Fitting a helical minibinder to a DUF985 protein

Prolines and phenylalanines make a greasy surface, while arginine, lysine and glutamate prefer water or an opposite charge. This site on a DUF985 domain-containing protein mixes both kinds, so a binder has to cover the hydrophobic parts without stranding the charged ones. The candidate is a 94-residue minibinder that meets the site with its first and second helices.

Target sequence: MSKFRIDELVAQLDLRPHPEGGFYKEIYRSDLEINTDNGERSLMTSIYFLLTSENVSKFHQIKSDEMWFYHEGSPLTVHVIDEGGQYEKIKVGPAGKKYKPQQMVPAGVIFGSTVDEHDSYALVSCVVAPGFDFQDFRLFNKEELLVKFPEHEEIIQILT

Starting binder: NWEGLSPAERAEREKQMQAQIARFRELLDEVENNPGPAIRYLAVILMIEDYYKRLKAKGADEEALDVAREVLSKIRKIYAVAKAREEAEERRRQ

Here is the predicted structure of the unmutated complex.
């Protein structure tokens, strides 16, 4: 059932695999550019992002704020390790007590995500401002995170 | 593209170009030292191709474009090997 919808979404939205995991499509990149400390960047970018219960978005980091917008499927959890090493969960999903359909992930945090429901998927949009640039994107290996944050071993094992 | 830039602007552009080159090479190293499924290598190839197109459209420095092409060539070879292994394993299971 979910596999059918997943294949349909990948085809209809022209999604491609993401190096962090899951599938995405950049649907907007502003023609306006701004100067940042790390060079010139687009004002903002927006993607569709699809994650399934069978994969994860691995721990990664960017230098811009990222807004998450829920569209359909299971809720998902964004897992964050902030600059101080504190682990936090951000719940993205239908409006209610447990989830919010719109959430912000601050620039510079280490984050990844998982789908909350079994045998399911989550479709969201992610908006990055200043816009996404490959130069700002960093994945992490397990060993480096375990050395720095041994207290978060469980989630590090899942998201590396 | 460099024409009319102040010394400070030229230094900043050179710094940005070197950061681009370093990032491409770092990514190749990550791919070579961290074996993974073929789909991960494909994801990396597609992302580098998109970035290359944007750099070229902006009239980016040829040095960065050359490195991007070199890195793509190497990762495509890694991808081809991984893909062939996965196809052979699938045939064995059937």
């Amino acid at each position: 059932m979910s596999k059918f919808r997943i294949d349909e979404l990948v085809a209809q939205l022209d999604l491609r695999p993401h190096p962090e995991g899951g599938f995405y499509k950049e649907i907007y990149r502003s023609d306006l550019e701004i100067n940042t400390d790390n060079g010139e960047r687009s004002l903002m970018t927006s993607i569709y992002f699809l994650l399934t219960s069978e994969n994860v978005s691995k721990f990664h980091q960017i230098k811009s704020d990222e807004m998450w917008f829920y569209h359909e499927g299971s809720p998902l959890t964004v897992h964050v390790i902030d600059e101080g090493g504190q682990y936090e969960k951000i719940k993205v999903g239908p409006a209610g007590k447990k989830y919010k359909p719109q959430q912000m992930v601050p620039a510079g945090v280490i984050f990844g995500s998982t789908v909350d429901e079994h045998d399911s998927y989550a479709l969201v949009s992610c908006v990055v401002a200043p816009g996404f640039d490959f130069q700002d994107f960093r994945l992490f290996n397990k060993e480096e995170l375990l050395v720095k944050f041994p207290e978060h071993e469980e989630i590090i094992q899942i998201l590396t | 593209n460099w024409e009319g830039l102040s010394p400070a602007e030229r230094a900043e552009r050179e710094k940005q170009m070197q950061a681009q080159i370093a990032r491409f090479r770092e990514l190749l190293d990550e791919v070579e030292n961290n074996p993974g499924p073929a789909i991960r290598y494909l994801a990396v190839i597609l992302m580098i191709e998109d970035y290359y197109k944007r750099l070229k459209a902006k009239g980016a420095d040829e040095e960065a474009l050359d490195v991007a092409r070199e890195v793509l060539s190497k990762i495509r070879k890694i991808y081809a090997v991984a893909k062939a292994r996965e196809e052979a394993e699938e045939r064995r299971r059937q």

All structures and outcomes here are computed rather than measured, with each swap's effect inferred from a prediction of the interface. Every round starts from the parent, the best design so far, and its swaps carry forward only if the variant ranks higher.

Round 1 makes Q16M and I39M, and the ranking stays about level. Binder position 16, on the first helix, only grazes the target either way. On the second helix, Met39 lies against the target's Pro17 and Phe23 just as isoleucine does, one hydrophobic side chain standing in for another.

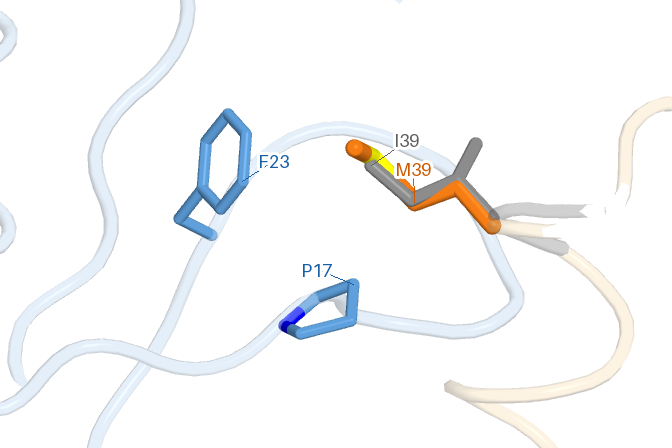
I39M beside target Pro17 and Phe23, with the old side chain gray, the new one orange and the target's residues blue. Only one of the repeated predictions is pictured each time, with dashes for its possible hydrogen bonds; the text goes by what most predictions agree on, which may be fewer bonds.

Round 2 tries R23V, which is neither favored nor disfavored by the calculation. Arg23, on the binder's first helix, rests on target Phe134 and Gln135 and hydrogen bonds to the backbone of Phe137. Valine keeps the packing without the bond, suggesting that the bond is dispensable here.

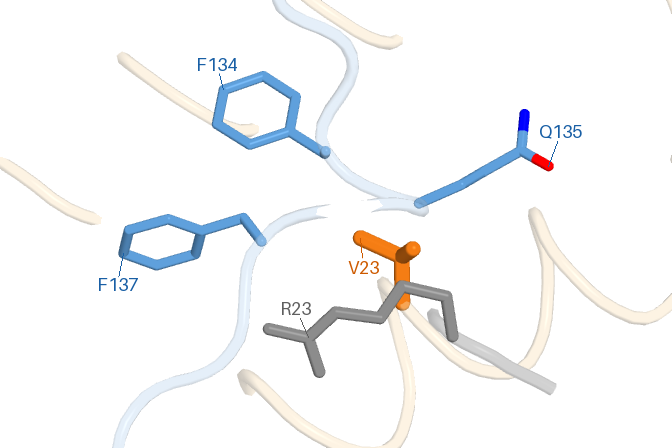
R23V with target Phe134, Gln135 and Phe137.

In round 3, L42P with I48R ranks far lower. In the parent's second helix, Leu42 touches target Pro17 and Ile48 sits at the edge of target Phe134. The variant cannot be placed reliably on the target. Proline may break the helix, or arginine may bring charge into greasy surroundings, but the pair cannot be separated.

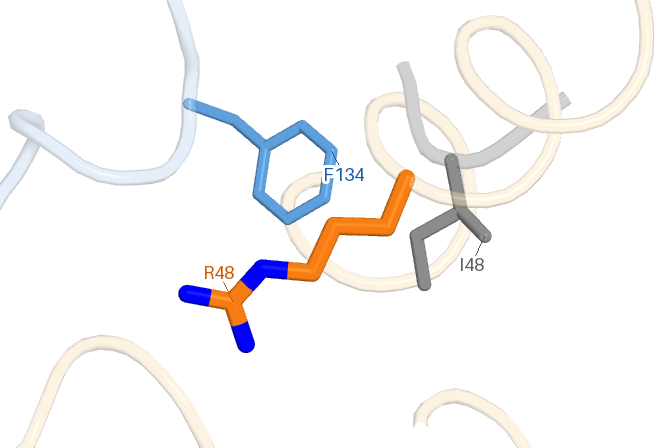
I48R near target Phe134.

Round 4, F24L, leaves the ranking essentially unchanged. Leucine on the first helix meets target Phe134 as phenylalanine does, so this contact does not seem to require a ring.

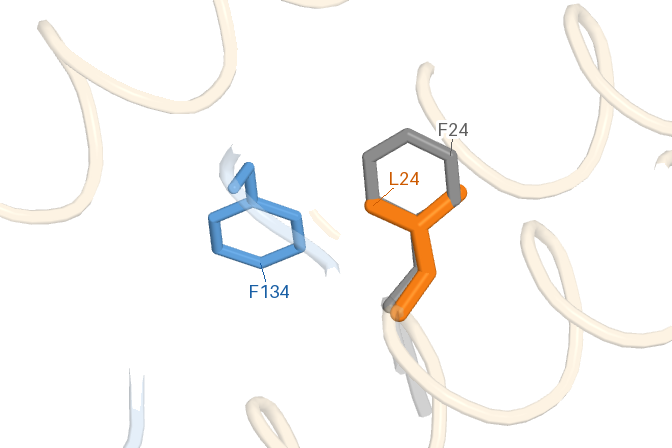
F24L beside target Phe134.

Round 5 pairs I39Q with Y51W and is predicted to destabilize the complex. Binder Gln39 still reaches target Pro17 and Phe23, but offers them a polar amide. Further along the second helix, Trp51 stays against target Phe134 and Gln135 while losing tyrosine's hydrogen bond to Gln135. Either change could be responsible.

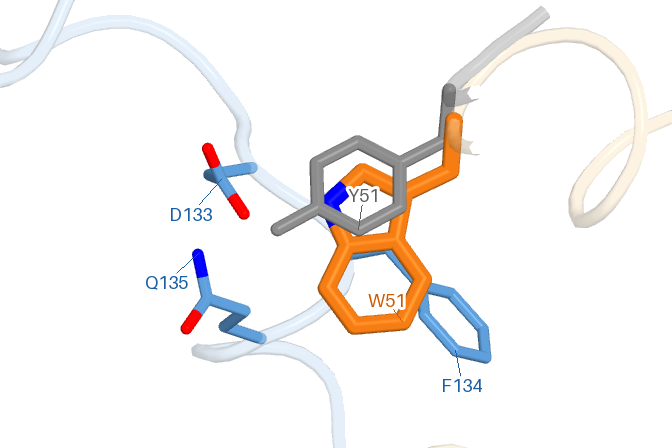
Y51W with target Asp133, Phe134 and Gln135.

A43T, in round 6, is strongly disfavored by the calculation. Ala43 on the binder's second helix nestles against target Pro17, His18 and Pro19, and with threonine no dependable binding arrangement emerges. The likely reason is that this close approach leaves no room for a branched side chain.

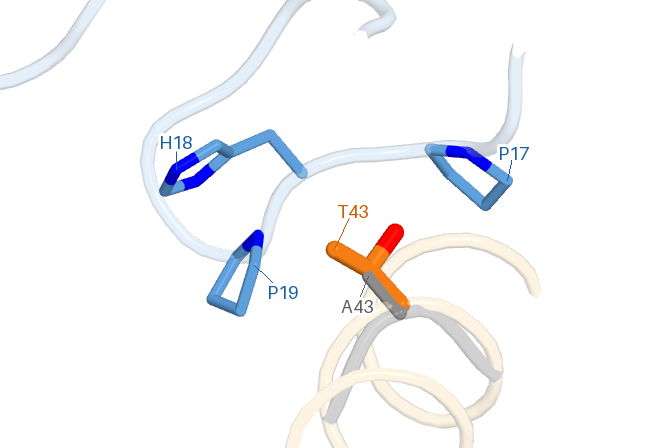
A43T laid onto the parent's pose, with target Pro17, His18 and Pro19.

Round 7 makes R54T, which ranks lower. Binder Arg54, on the second helix, lies against target Arg29 despite their shared positive charge, whereas threonine makes no lasting contact. Arginines can stack, and that packing may be worth more than the repulsion costs.

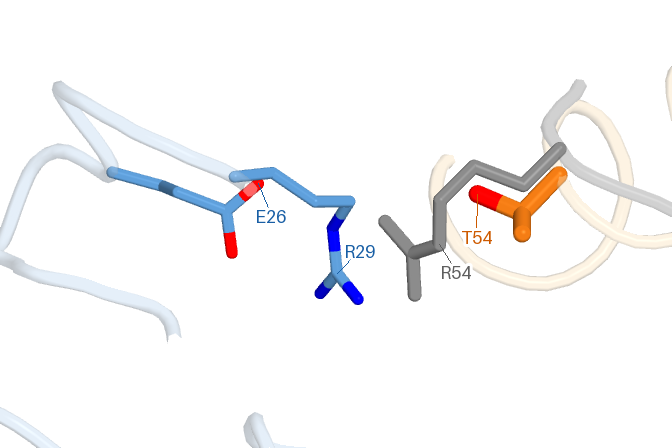
R54T with target Glu26 and Arg29.

With D29N and I39L, round 8 comes out about even with the parent. Binder position 29, on the first helix, stays clear of the target in both forms. Leu39 keeps target Pro17 but lets go of Phe23, apparently at little cost.

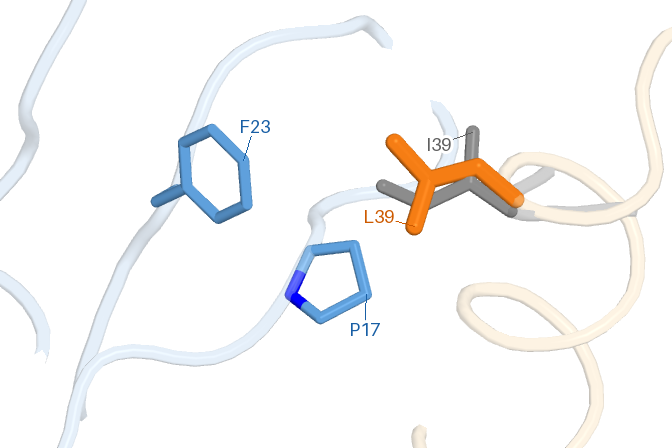
I39L beside target Pro17 and Phe23.

Round 9 combines F24Y and L27M and is predicted to stabilize the complex, so both join the parent. On the first helix, Tyr24 keeps the contact with target Phe134, while Met27 extends from Phe134 to target Phe137. Binder Met47 now reaches Phe137 too. Flexible methionine suits aromatic faces, making broader coverage a plausible explanation, though neither swap is tested alone.

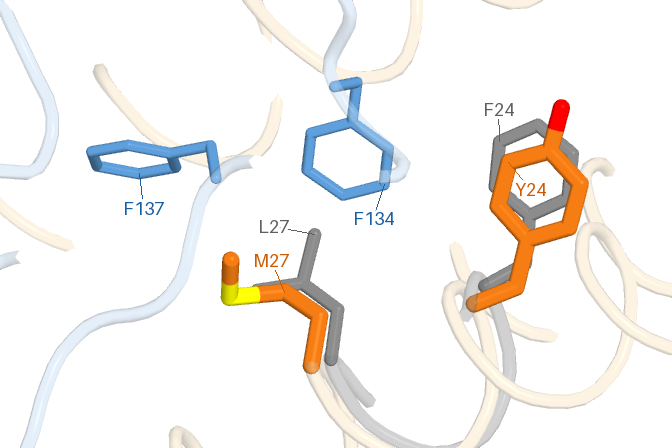
L27M and F24Y with target Phe134 and Phe137.

The calculation disfavors round 10, Q20I with Y51I. Ile20 on the first helix gains packing against target Gln135, but Ile51 gives up Gln135 and retains only Phe134. The binder's Met27 and Met47 both lose target Phe137, and Met47 also loses Phe134, hinting that the hydrophobic cluster loosens.

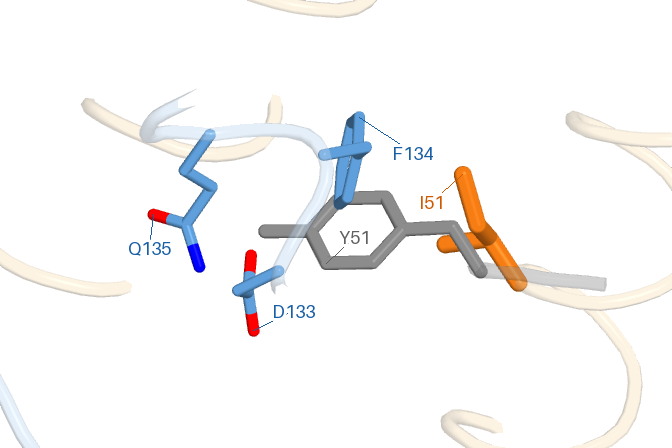
Y51I with target Asp133, Phe134 and Gln135.

Round 11, A19T with R23M, ranks lower. Binder position 19 on the first helix only brushes target Gln135, before and after. Met23 packs where arginine does but lacks its hydrogen bonds to the target backbone at Phe134 and Phe137. Since valine is tolerated in round 2, losses nearby may matter more: binder Tyr24 leaves Phe134, and Met27 and Met47 leave Phe137, although Met47 picks up the target's own Tyr24.

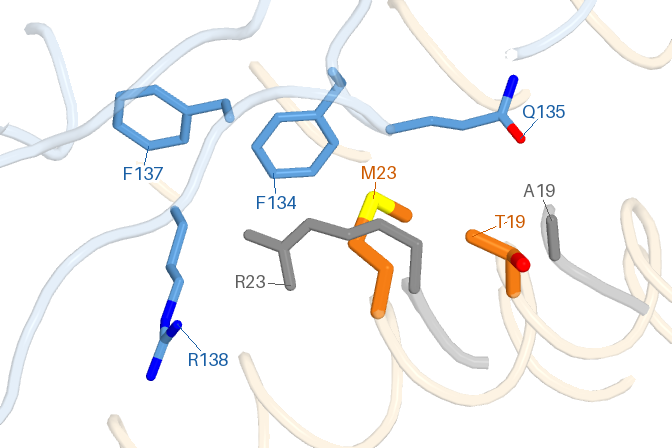
R23M and A19T with target Phe134, Gln135, Phe137 and Arg138.

Round 12 brings A43Y and R54Q, and is predicted to destabilize the complex severely. The parent's contacts, Ala43 with target Pro17 through Pro19 and Arg54 with target Arg29, give way to a model too uncertain to read. Crowding by tyrosine would agree with round 6, though losing Arg54 may contribute.

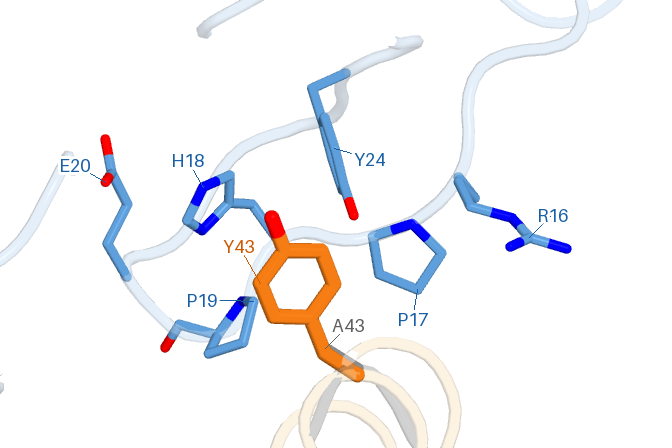
A43Y laid onto the parent's pose, with target Arg16 through Glu20 and Tyr24.

In round 13, Q20K and R23Y together are disfavored. Binder Lys20 makes a backbone hydrogen bond with target Gln135, and Tyr23 preserves arginine's packing and hydrogen bonds, so the local contacts do not explain the drop. A possible cause is that binder Met27 and Met47 again slip off target Phe137.

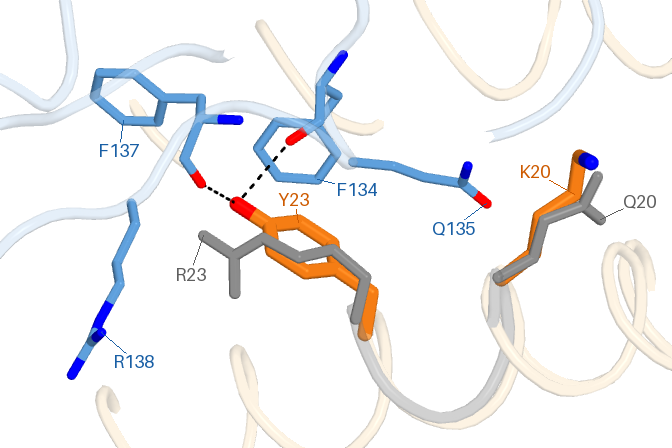
R23Y and Q20K with target Phe134, Gln135, Phe137 and Arg138.

Round 14 tries N34Y, with no appreciable change in rank. In this binder loop, asparagine hardly reaches target Asn141, while tyrosine leans on it and forms a hydrogen bond. Binder Met27 loses target Phe137, however, which may offset the gain.

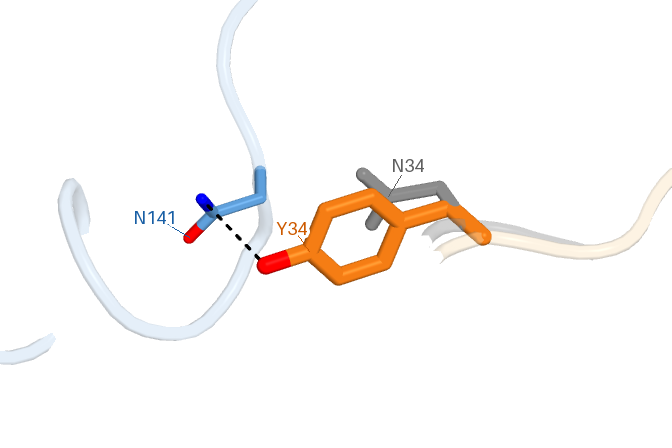
N34Y beside target Asn141.

E30F, in round 15, is favored by the calculation and enters the parent. Glu30 on the first helix only skims target Leu139, but phenylalanine settles against Leu139, Phe140 and Asn141. This single swap earns the credit, probably because a ring covers that largely hydrophobic stretch better than a carboxylate can.

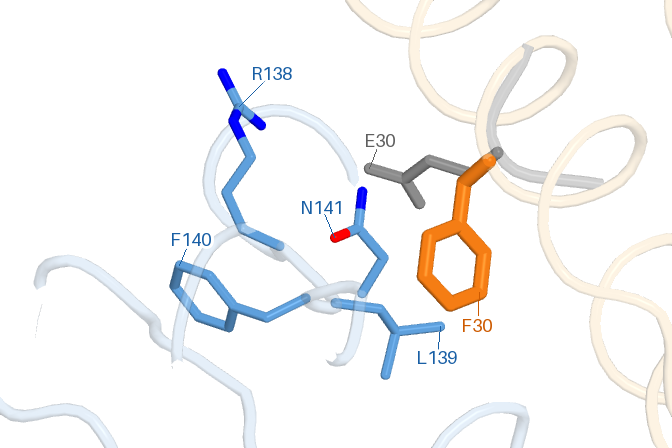
E30F with target Arg138, Leu139, Phe140 and Asn141.

Round 16 makes R23A and R40F, ranks higher, and becomes the parent. Binder Arg23 sits near target Arg138, and Arg40, on the second helix, near target Lys58, so both swaps remove a like-charge pairing. Phe40 keeps target Pro19 and adds Leu139, while Ala23 still touches Phe134 and Gln135 without arginine's hydrogen bonds. Binder Asn34 gains a hydrogen bond to target Asn141, and binder Glu26 loses its salt bridge to Arg138. Less repulsion and more hydrophobic cover may both help, but each swap's share is unknown.

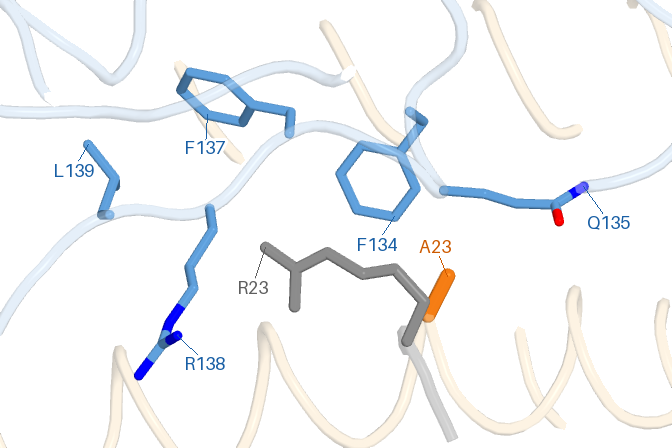
R23A with target Phe134, Gln135, Phe137, Arg138 and Leu139.

Round 17, A23Q, ranks alongside the parent. Glutamine restores the hydrogen bonds to the target backbone at Phe134 and Phe137. Meanwhile, target Asn141 gains packing from binder Phe30 and loses its bond to Asn34. As in round 2, hydrogen bonding from position 23 appears to make little net difference.

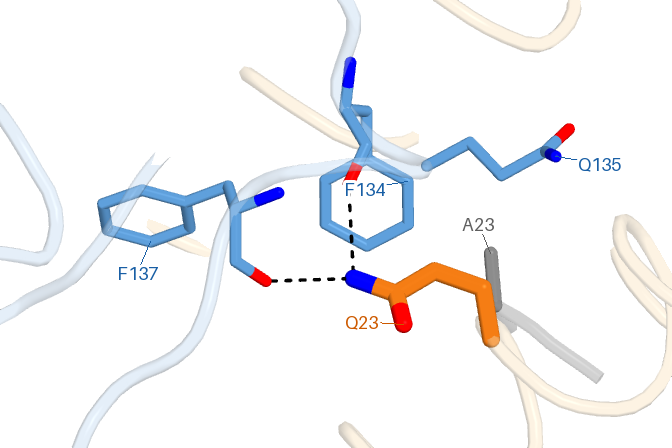
A23Q with target Phe134, Gln135 and Phe137.

Round 18 introduces L46N and I48P, which are predicted to destabilize the complex. On the second helix, Leu46 covers target Arg16 and Pro17, whereas asparagine hydrogen bonds to Arg16 and abandons Pro17. Pro48 still touches target Phe134 but may distort the helix. That would fit the losses along it, as binder Phe40, Leu42 and Met47 part from target Leu139, Pro17 and Phe137 respectively, but either swap could be the cause.

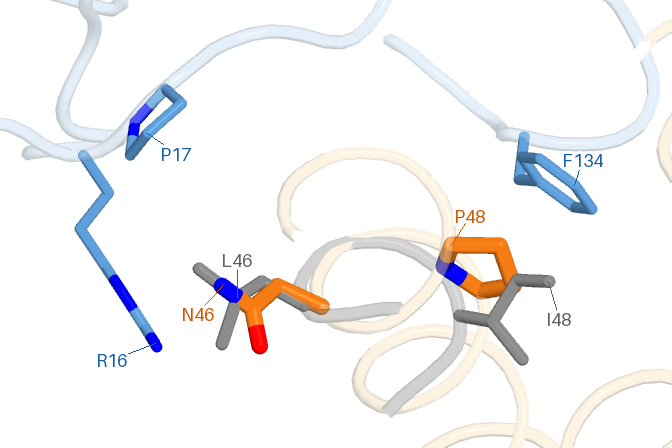
L46N and I48P with target Arg16, Pro17 and Phe134.

The best design overall is the one from round 16. It carries R23A, F24Y, L27M, E30F and R40F, ranks far higher than the start, and has a confidently predicted interface.

Final binder: NWEGLSPAERAEREKQMQAQIAAYREMLDFVENNPGPAIFYLAVILMIEDYYKRLKAKGADEEALDVAREVLSKIRKIYAVAKAREEAEERRRQ

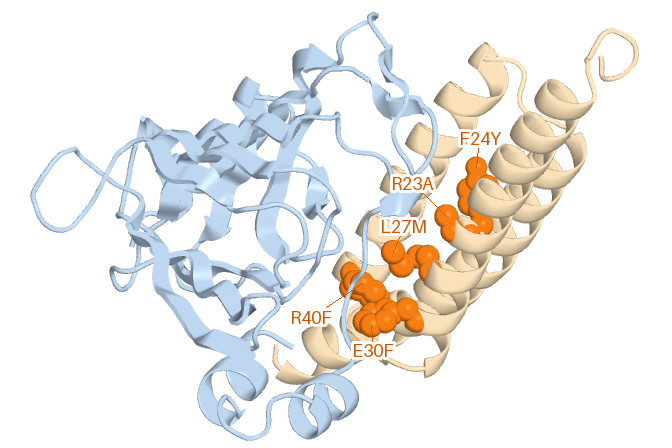
The whole final complex, with the target pale blue, the binder pale orange and the side chains that differ from the start as orange spheres.

Against this target, the predictions favor broad hydrophobic cover with a few polar contacts around it. The binder's Met27 and Met47 lie over target Phe134 and Phe137, while binder Phe30 and Phe40 extend the cover to target Leu139. Against the target's Pro17 to Pro19 stretch, the favored designs keep a tiny alanine at binder position 43, surrounded by Leu42, Val44, Leu46 and a hydrophobic residue at 39. They also keep binder Tyr51 against target Phe134 and Gln135, Arg54 against target Arg29, and salt bridges from binder Asp50 and Lys58 to target Arg16 and Glu33, though no swap tests those bridges.

The calculation appears to disfavor bulk at binder position 43, proline in the second helix and changes that pull the methionines away from target Phe137, with much of that evidence coming from paired swaps. Extra hydrogen bonds from binder positions 23 and 34 bring no predicted gain by themselves. Like charges need judging case by case: the top design sheds its arginines at 23 and 40, yet trading Arg54 for threonine ranks lower.